Researcher: The target is an acyl-CoA thioester hydrolase from Deinococcus: MSVSIQTTIRVRYAETDMMGVVHHATYPVWFEVGRTDLMRELGLPYTEIEARGYYLMLSGLNVEYRRAARYDDELTVTTQISAIRSRTVTFIYQVLRGEELVATGETRHITTDKQYRPARMPEDVLKALGG

The starting design is an 82-residue minibinder: NNLKRRARKQVKRLERLRKRLMKAMKKHGASNKKLQELYFQYFSLTEKLFNVIDDGNTTEEEVKKIEKEVDEFEKELRKFDN

Computed backbone of the complex, before any changes:
Amino acid sequence: MSVSIQTTIRVRYAETDMMGVVHHATYPVWFEVGRTDLMRELGLPYTEIEARGYYLMLSGLNVEYRRAARYDDELTVTTQISAIRSRTVTFIYQVLRGEELVATGETRHITTDKQYRPARMPEDVLKALGG
Amino acid sequence: NNLKRRARKQVKRLERLRKRLMKAMKKHGASNKKLQELYFQYFSLTEKLFNVIDDGNTTEEEVKKIEKEVDEFEKELRKFDN
């Protein structure tokens, strides 16, 4: 398994519905936070990737909801890279409350240049991502 | 290798359609709901095609499905040519 990162989230009112339950659309936002943290930990913040002329464009998103999360829960988002290929990167996620699994997720990305053409990232970047 | 060749053909096709998509979004506005759907479909289809090119475990049926999806993508995008 590649490097994983843990990101702590405290659920806010803005992230919940009238029943106090986290809205399903909130999880991809938390995945983005975790993904950004992981890239920073690897020494490849998104700002550096983009300055070098590349985008990681979201091409697929899956979320599996296992348990409700509620206002003021403390959650851990565990993020890691599960696959790297010539022009694609896949991240996987677990959302935990303590040891309790709240949700899992996957985001798939196509790497592009700034004109959104598929592009292979530099070899040093691919190596750092585990490719 | 036939499946990878077909996927590469569709990649070249999508490169041409990308230009058309970007032009349509500029002309009609990025807030157009159908164009937003096509924008995300472009990235999804591109990812699927590179998975075929990079992965030897793709089936004939998967490639046929992707080809049909590219056909439909082009059909929907061409509605913005006028």

Where do they meet?

Modeller: The site spans target strands carrying Met57, Ser59, Arg108 and Ile110, and loops running from Arg85 to Arg87 and from Gln115 to Pro118. The binder meets it mainly with its second helix, while Arg18 and Met22 reach over from the first. All structures and outcomes here are computed from modelled interfaces, not measured.

Researcher: With that design as the baseline, what does Phe50 to Gly do?

Modeller: It is predicted to be very harmful. Phe50, on the second helix, rests against the target's Arg87 and Pro118. The mutant cannot be placed reliably, probably because glycine removes that packing and also favors a helix less.

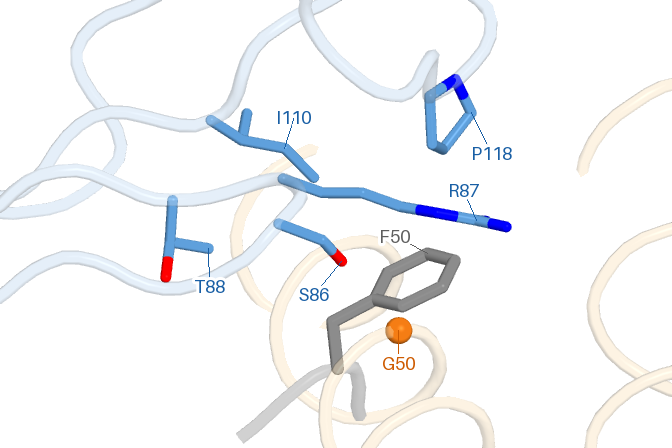
Phe50 to Gly, with the old side chain gray, the new residue orange and target residues, including Arg87 and Pro118, blue. In every panel, a dashed line is a polar contact in that particular model; the text follows the consensus of the predictions, so the two can differ.

Researcher: What about Arg18 to Glu?

Modeller: The charge reversal is predicted to be harmful. Arg18 hydrogen-bonds to the backbone of target Gln115 and lies against Tyr116 and Arg117. Glutamate might seem a better neighbor for Arg117, but it cannot donate that bond, which may be why no dependable binding arrangement emerges.

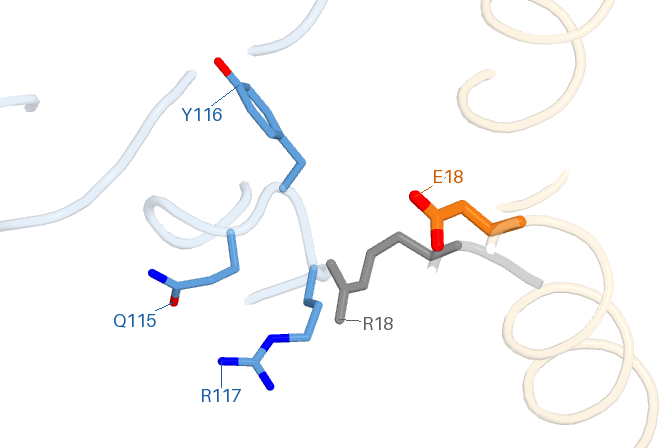
Arg18 to Glu beside target Gln115, Tyr116 and Arg117.

Researcher: And Tyr42 to Ile, on the second helix?

Modeller: Severely harmful, by prediction. Tyr42 hydrogen-bonds to the backbone of target Tyr116. Isoleucine has neither the hydroxyl nor the reach, a likely reason, though this mutant's position is too uncertain to read contacts from.

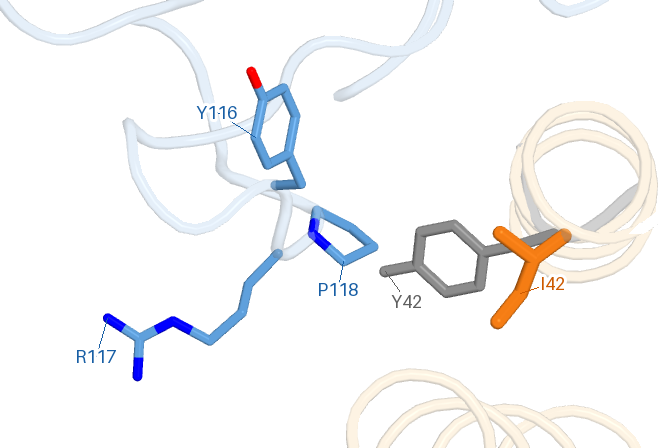
Tyr42 to Ile near target Tyr116, Arg117 and Pro118.

Researcher: How does Asp54 to His fare?

Modeller: It is predicted to be harmful. Asp54, late in the second helix, lies against target Arg85 and hydrogen-bonds to both the side chain and backbone of Ser86. Histidine yields no trustworthy complex, suggesting that a mostly neutral ring replaces the carboxylate poorly.

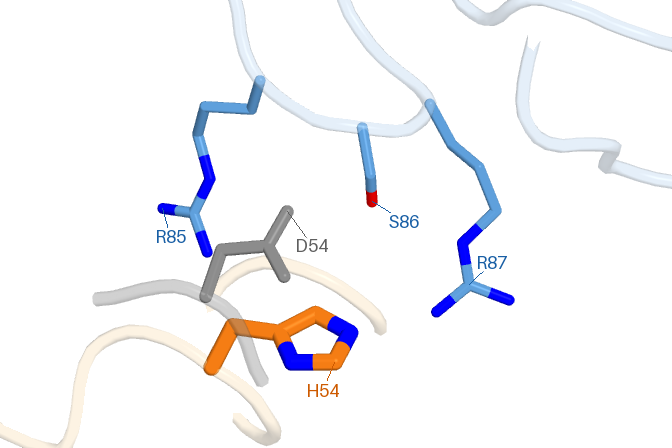
Asp54 to His by target Arg85, Ser86 and Arg87.

Researcher: What comes of Thr46 to Leu?

Modeller: This mutation is predicted to be helpful, and it joins the baseline. Both residues sit against target Ile110 and Pro118, but the larger, nonpolar leucine probably suits that hydrophobic patch better. Elsewhere, binder Glu15 gains contact with target Pro118, and binder Phe43 with target Thr112.

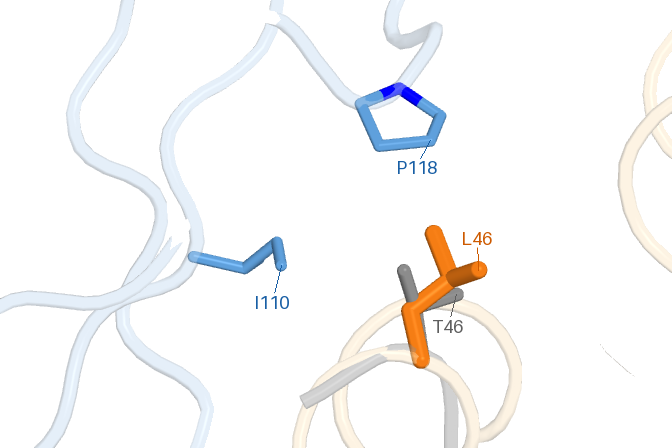
Thr46 to Leu with target Ile110 and Pro118.

Researcher: With Leu46 in place, what about Asp54 to Ser?

Modeller: The prediction is that it is harmful. Serine loses the hydrogen bonding to target Ser86 and only grazes Arg85. It is probably too short, and it offers the arginine no opposite charge.

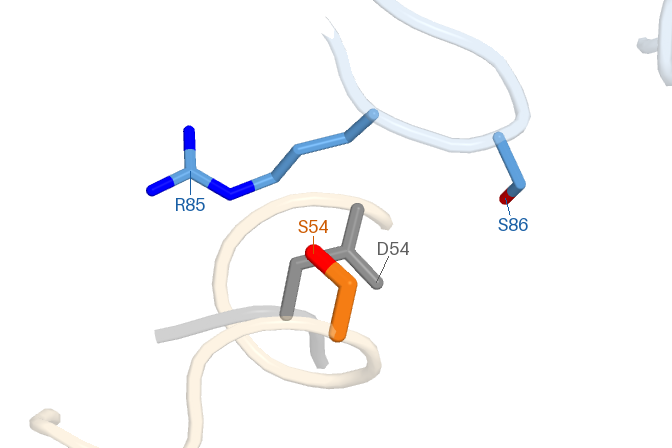
Asp54 to Ser beside target Arg85 and Ser86.

Researcher: And Tyr39 to Phe, on the second helix?

Modeller: It is predicted to be helpful and is carried forward. Tyrosine only brushes target Met57 and Tyr116, whereas phenylalanine settles against both, although binder Glu15 loses its contact with target Pro118. Dropping the hydroxyl may let the ring fit this largely nonpolar surface more closely.

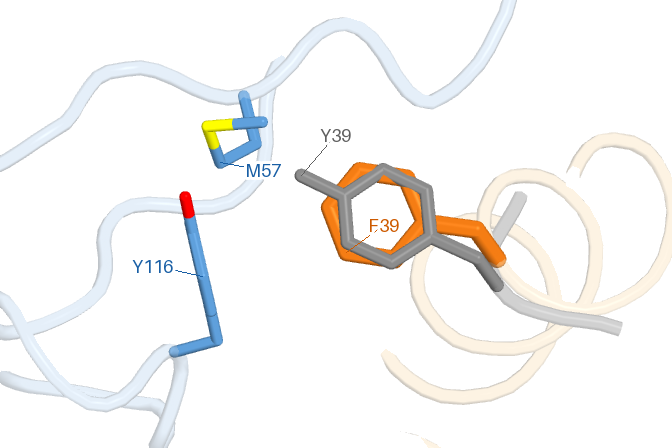
Tyr39 to Phe with target Met57 and Tyr116.

Researcher: What does Glu47 to Met do?

Modeller: It is predicted to be strongly harmful. Glu47, on the second helix, forms a salt bridge with target Arg108 and a hydrogen bond with Ser59. Methionine touches more of the target, adding Thr88, His109 and Ile110, but makes neither bond, and binder Asp54 loses its bonds to target Ser86. Extra packing apparently cannot replace those polar links.

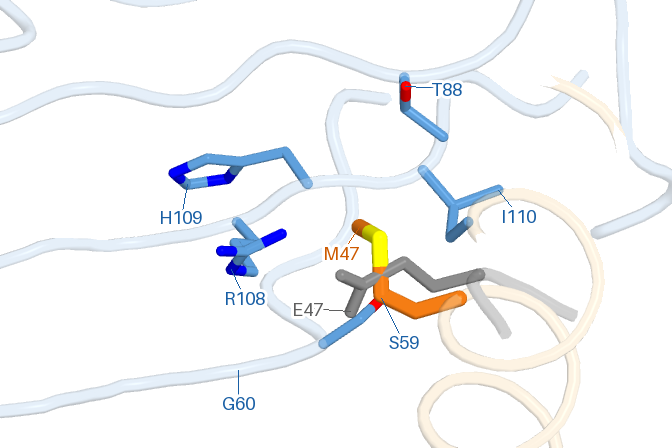
Glu47 to Met among target Ser59, Thr88, Arg108 and Ile110.

Researcher: How about Arg18 to His?

Modeller: Harmful, according to the prediction. Histidine keeps the backbone bond to target Gln115 and the contact with Arg117, but no longer lies against Tyr116. Binder Phe39 also slips off target Met57. Arginine's length seems to matter beyond its hydrogen bond.

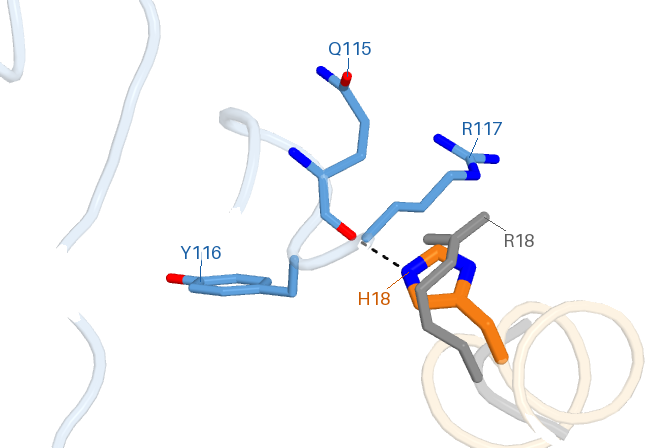
Arg18 to His near target Gln115, Tyr116 and Arg117.

Researcher: And Glu47 to Asp?

Modeller: That is predicted to be harmless, with no gain, so the baseline keeps glutamate. Aspartate is shorter but still makes the salt bridge to target Arg108 and the hydrogen bond to Ser59.

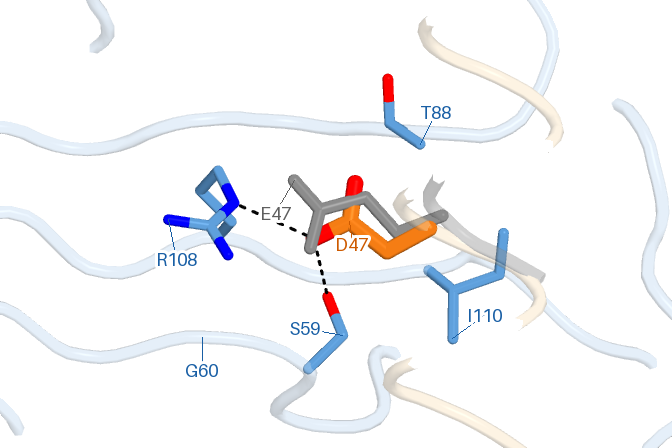
Glu47 to Asp with target Ser59 and Arg108.

Researcher: What happens with Asp54 to Glu?

Modeller: The swap is predicted to be neutral, and Asp54 stays. Glutamate gives up the backbone bond to target Ser86 but holds its side chain and still meets Arg85, which appears to be enough.

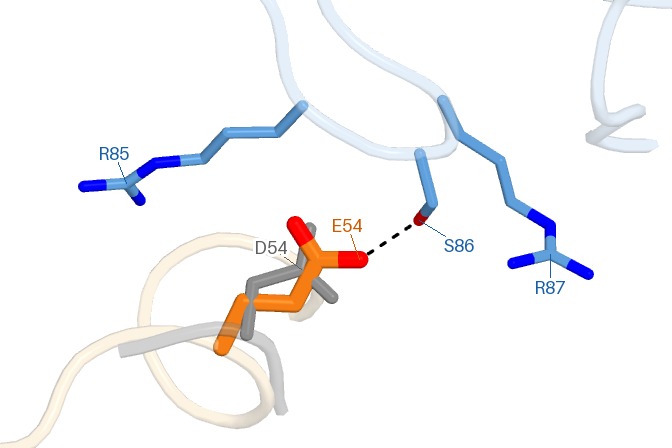
Asp54 to Glu by target Arg85 and Ser86.

Researcher: What about Phe50 to Tyr?

Modeller: It is predicted to be harmless but no better, and is not kept. The ring still covers target Arg87 and Pro118. Its contact with target Ile110 goes, as does binder Phe39's with target Met57, at no evident cost.

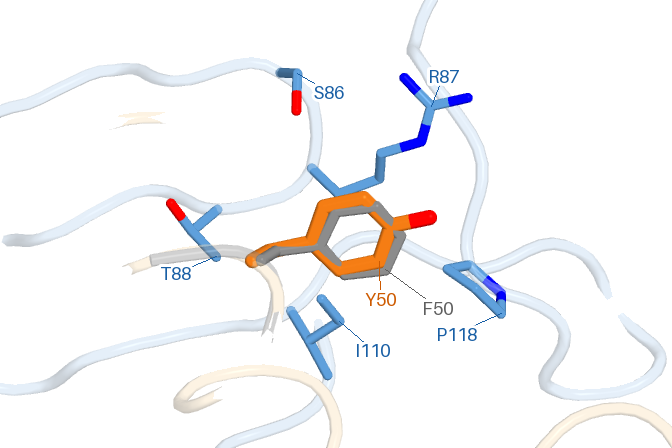
Phe50 to Tyr beside target Arg87, Ile110 and Pro118.

Researcher: How does Glu47 to Arg fare?

Modeller: This one is predicted to be very harmful. The hydrogen bond to target Ser59 survives, but the salt bridge gives way to a positive charge beside Arg108, and repulsion is the likely problem. Binder Phe43 also loses touch with target Ser59.

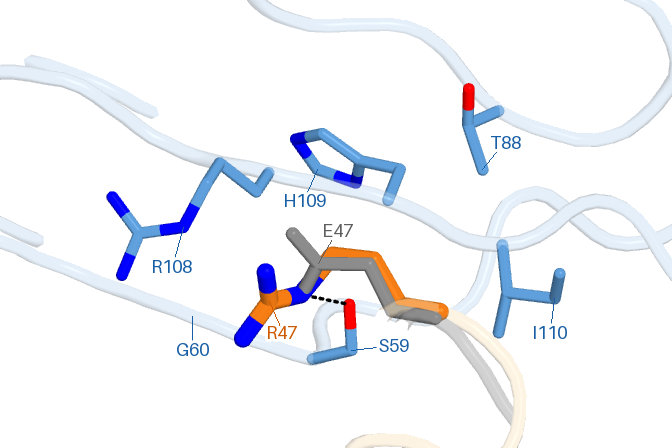
Glu47 to Arg with target Ser59 and Arg108.

Researcher: And Asn51 to Thr, on the second helix?

Modeller: The predicted effect is neutral, so Asn51 remains. Asparagine only skims target Thr88, and threonine makes no lasting contact. Binder Phe39 loses target Met57, while binder Phe43's packing and Glu47's hydrogen bond with target Ser59 also go. The contacts don't explain why those losses are tolerated.

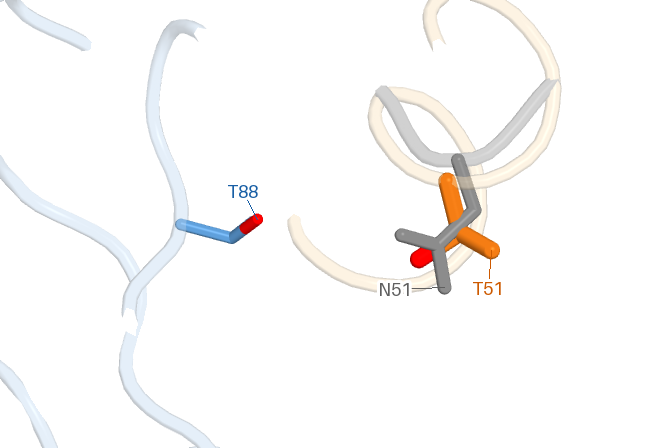
Asn51 to Thr near target Thr88.

Researcher: What does Tyr42 to Phe do?

Modeller: It is predicted to be harmful. Without the hydroxyl, the bond to the backbone of target Tyr116 disappears and the ring hardly reaches that residue. The bond probably helps hold the ring in place.

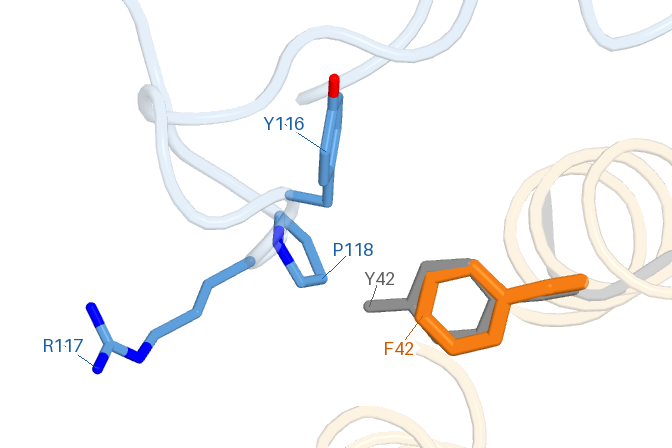
Tyr42 to Phe by target Tyr116, Arg117 and Pro118.

Researcher: And Tyr42 to Trp?

Modeller: Tryptophan is predicted to be very harmful. It still leans on target Tyr116 but lacks the backbone bond. Its bulk may also fit poorly, though the contacts alone don't explain the size of the penalty.

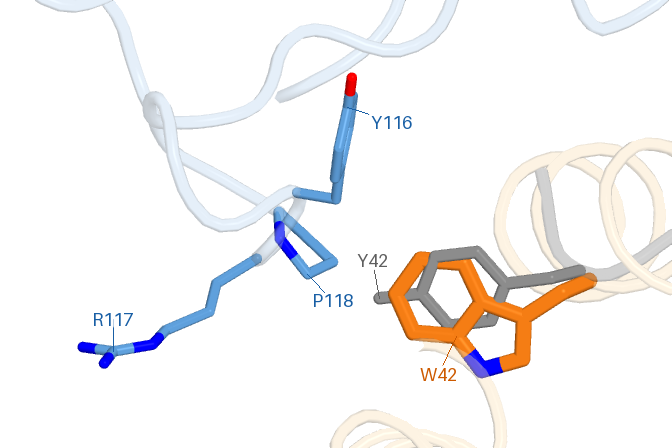
Tyr42 to Trp with target Tyr116, Arg117 and Pro118.

Researcher: What about Glu15 to Asp, on the first helix?

Modeller: It is predicted to be helpful, and enters the baseline. Glu15 has no persistent target contact, while aspartate just reaches target Arg117. Charge attraction may contribute, but so faint a contact leaves the reason uncertain.

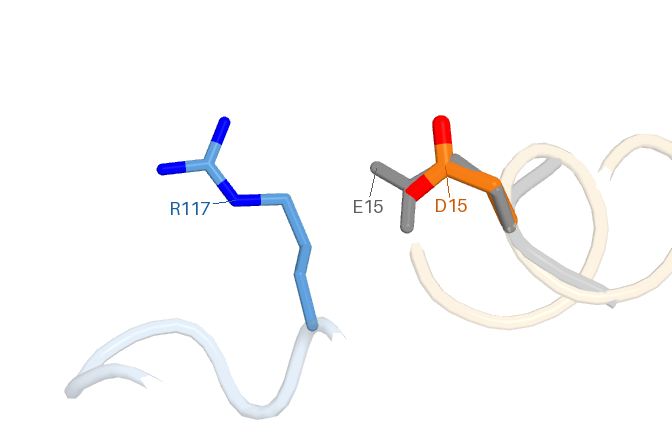
Glu15 to Asp near target Arg117.

Researcher: With Asp15 present, how does Glu47 to Asp fare?

Modeller: Again it is predicted to be harmless without helping, so Glu47 stays. The bonds to target Arg108 and Ser59 persist, though packing against Arg108 drops away and binder Phe40 now meets target Ser59. Charge seems to matter more than length here.

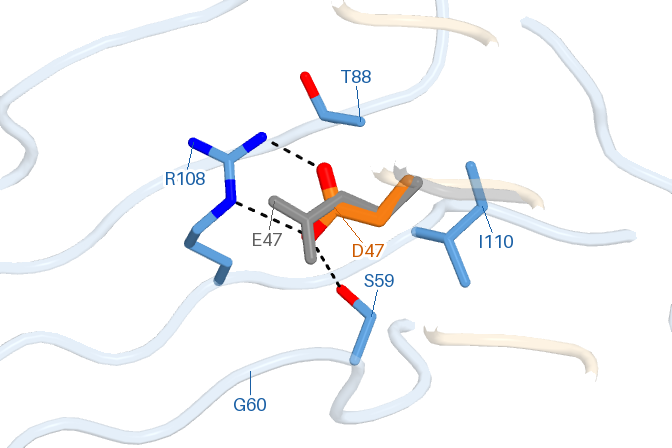
Glu47 to Asp beside target Ser59, Thr88 and Arg108.

Researcher: And Tyr42 to Phe on this baseline?

Modeller: It is still predicted to be harmful. The backbone bond to target Tyr116 is lost and the packing fades as before, again pointing to the hydroxyl.

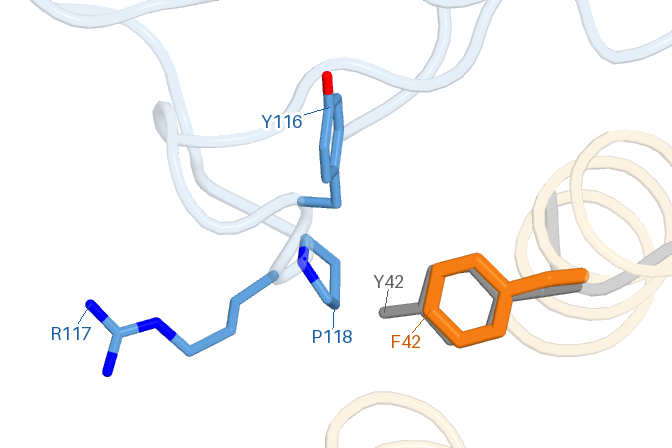
Tyr42 to Phe alongside target Tyr116, Arg117 and Pro118.

Researcher: Which design is best overall?

Modeller: The one combining Glu15 to Asp, Tyr39 to Phe and Thr46 to Leu. It is predicted to bind far better than the start, with a confidently modelled interface. Its sequence is: NNLKRRARKQVKRLDRLRKRLMKAMKKHGASNKKLQELFFQYFSLLEKLFNVIDDGNTTEEEVKKIEKEVDEFEKELRKFDN

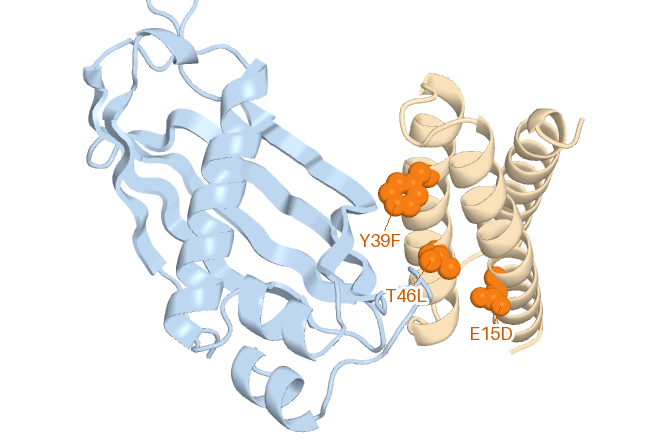
The final complex, with the target pale blue, the binder pale orange and side chains that differ from the start as orange spheres.

Researcher: So what does this target want from a binder?

Modeller: The predictions favor a nonpolar center: binder Leu46 against target Ile110 and Pro118, an aromatic ring at binder position 50 over target Arg87 and Pro118, and binder Phe39 beside target Tyr116. Binder Met22 and Phe43 add packing, though no mutant tests them.

Around that center they favor specific polar partners. Binder Tyr42 and Arg18 bond to the target backbone at Tyr116 and Gln115, respectively. Either acid serves at binder position 47, facing target Arg108 and Ser59, and at 54, facing target Arg85 and Ser86, while aspartate is preferred to glutamate at 15. They disfavor losing either acid at 47 or 54, stripping the ring from 50, exchanging Arg18 for glutamate or histidine, and replacing Tyr42, even with another aromatic residue.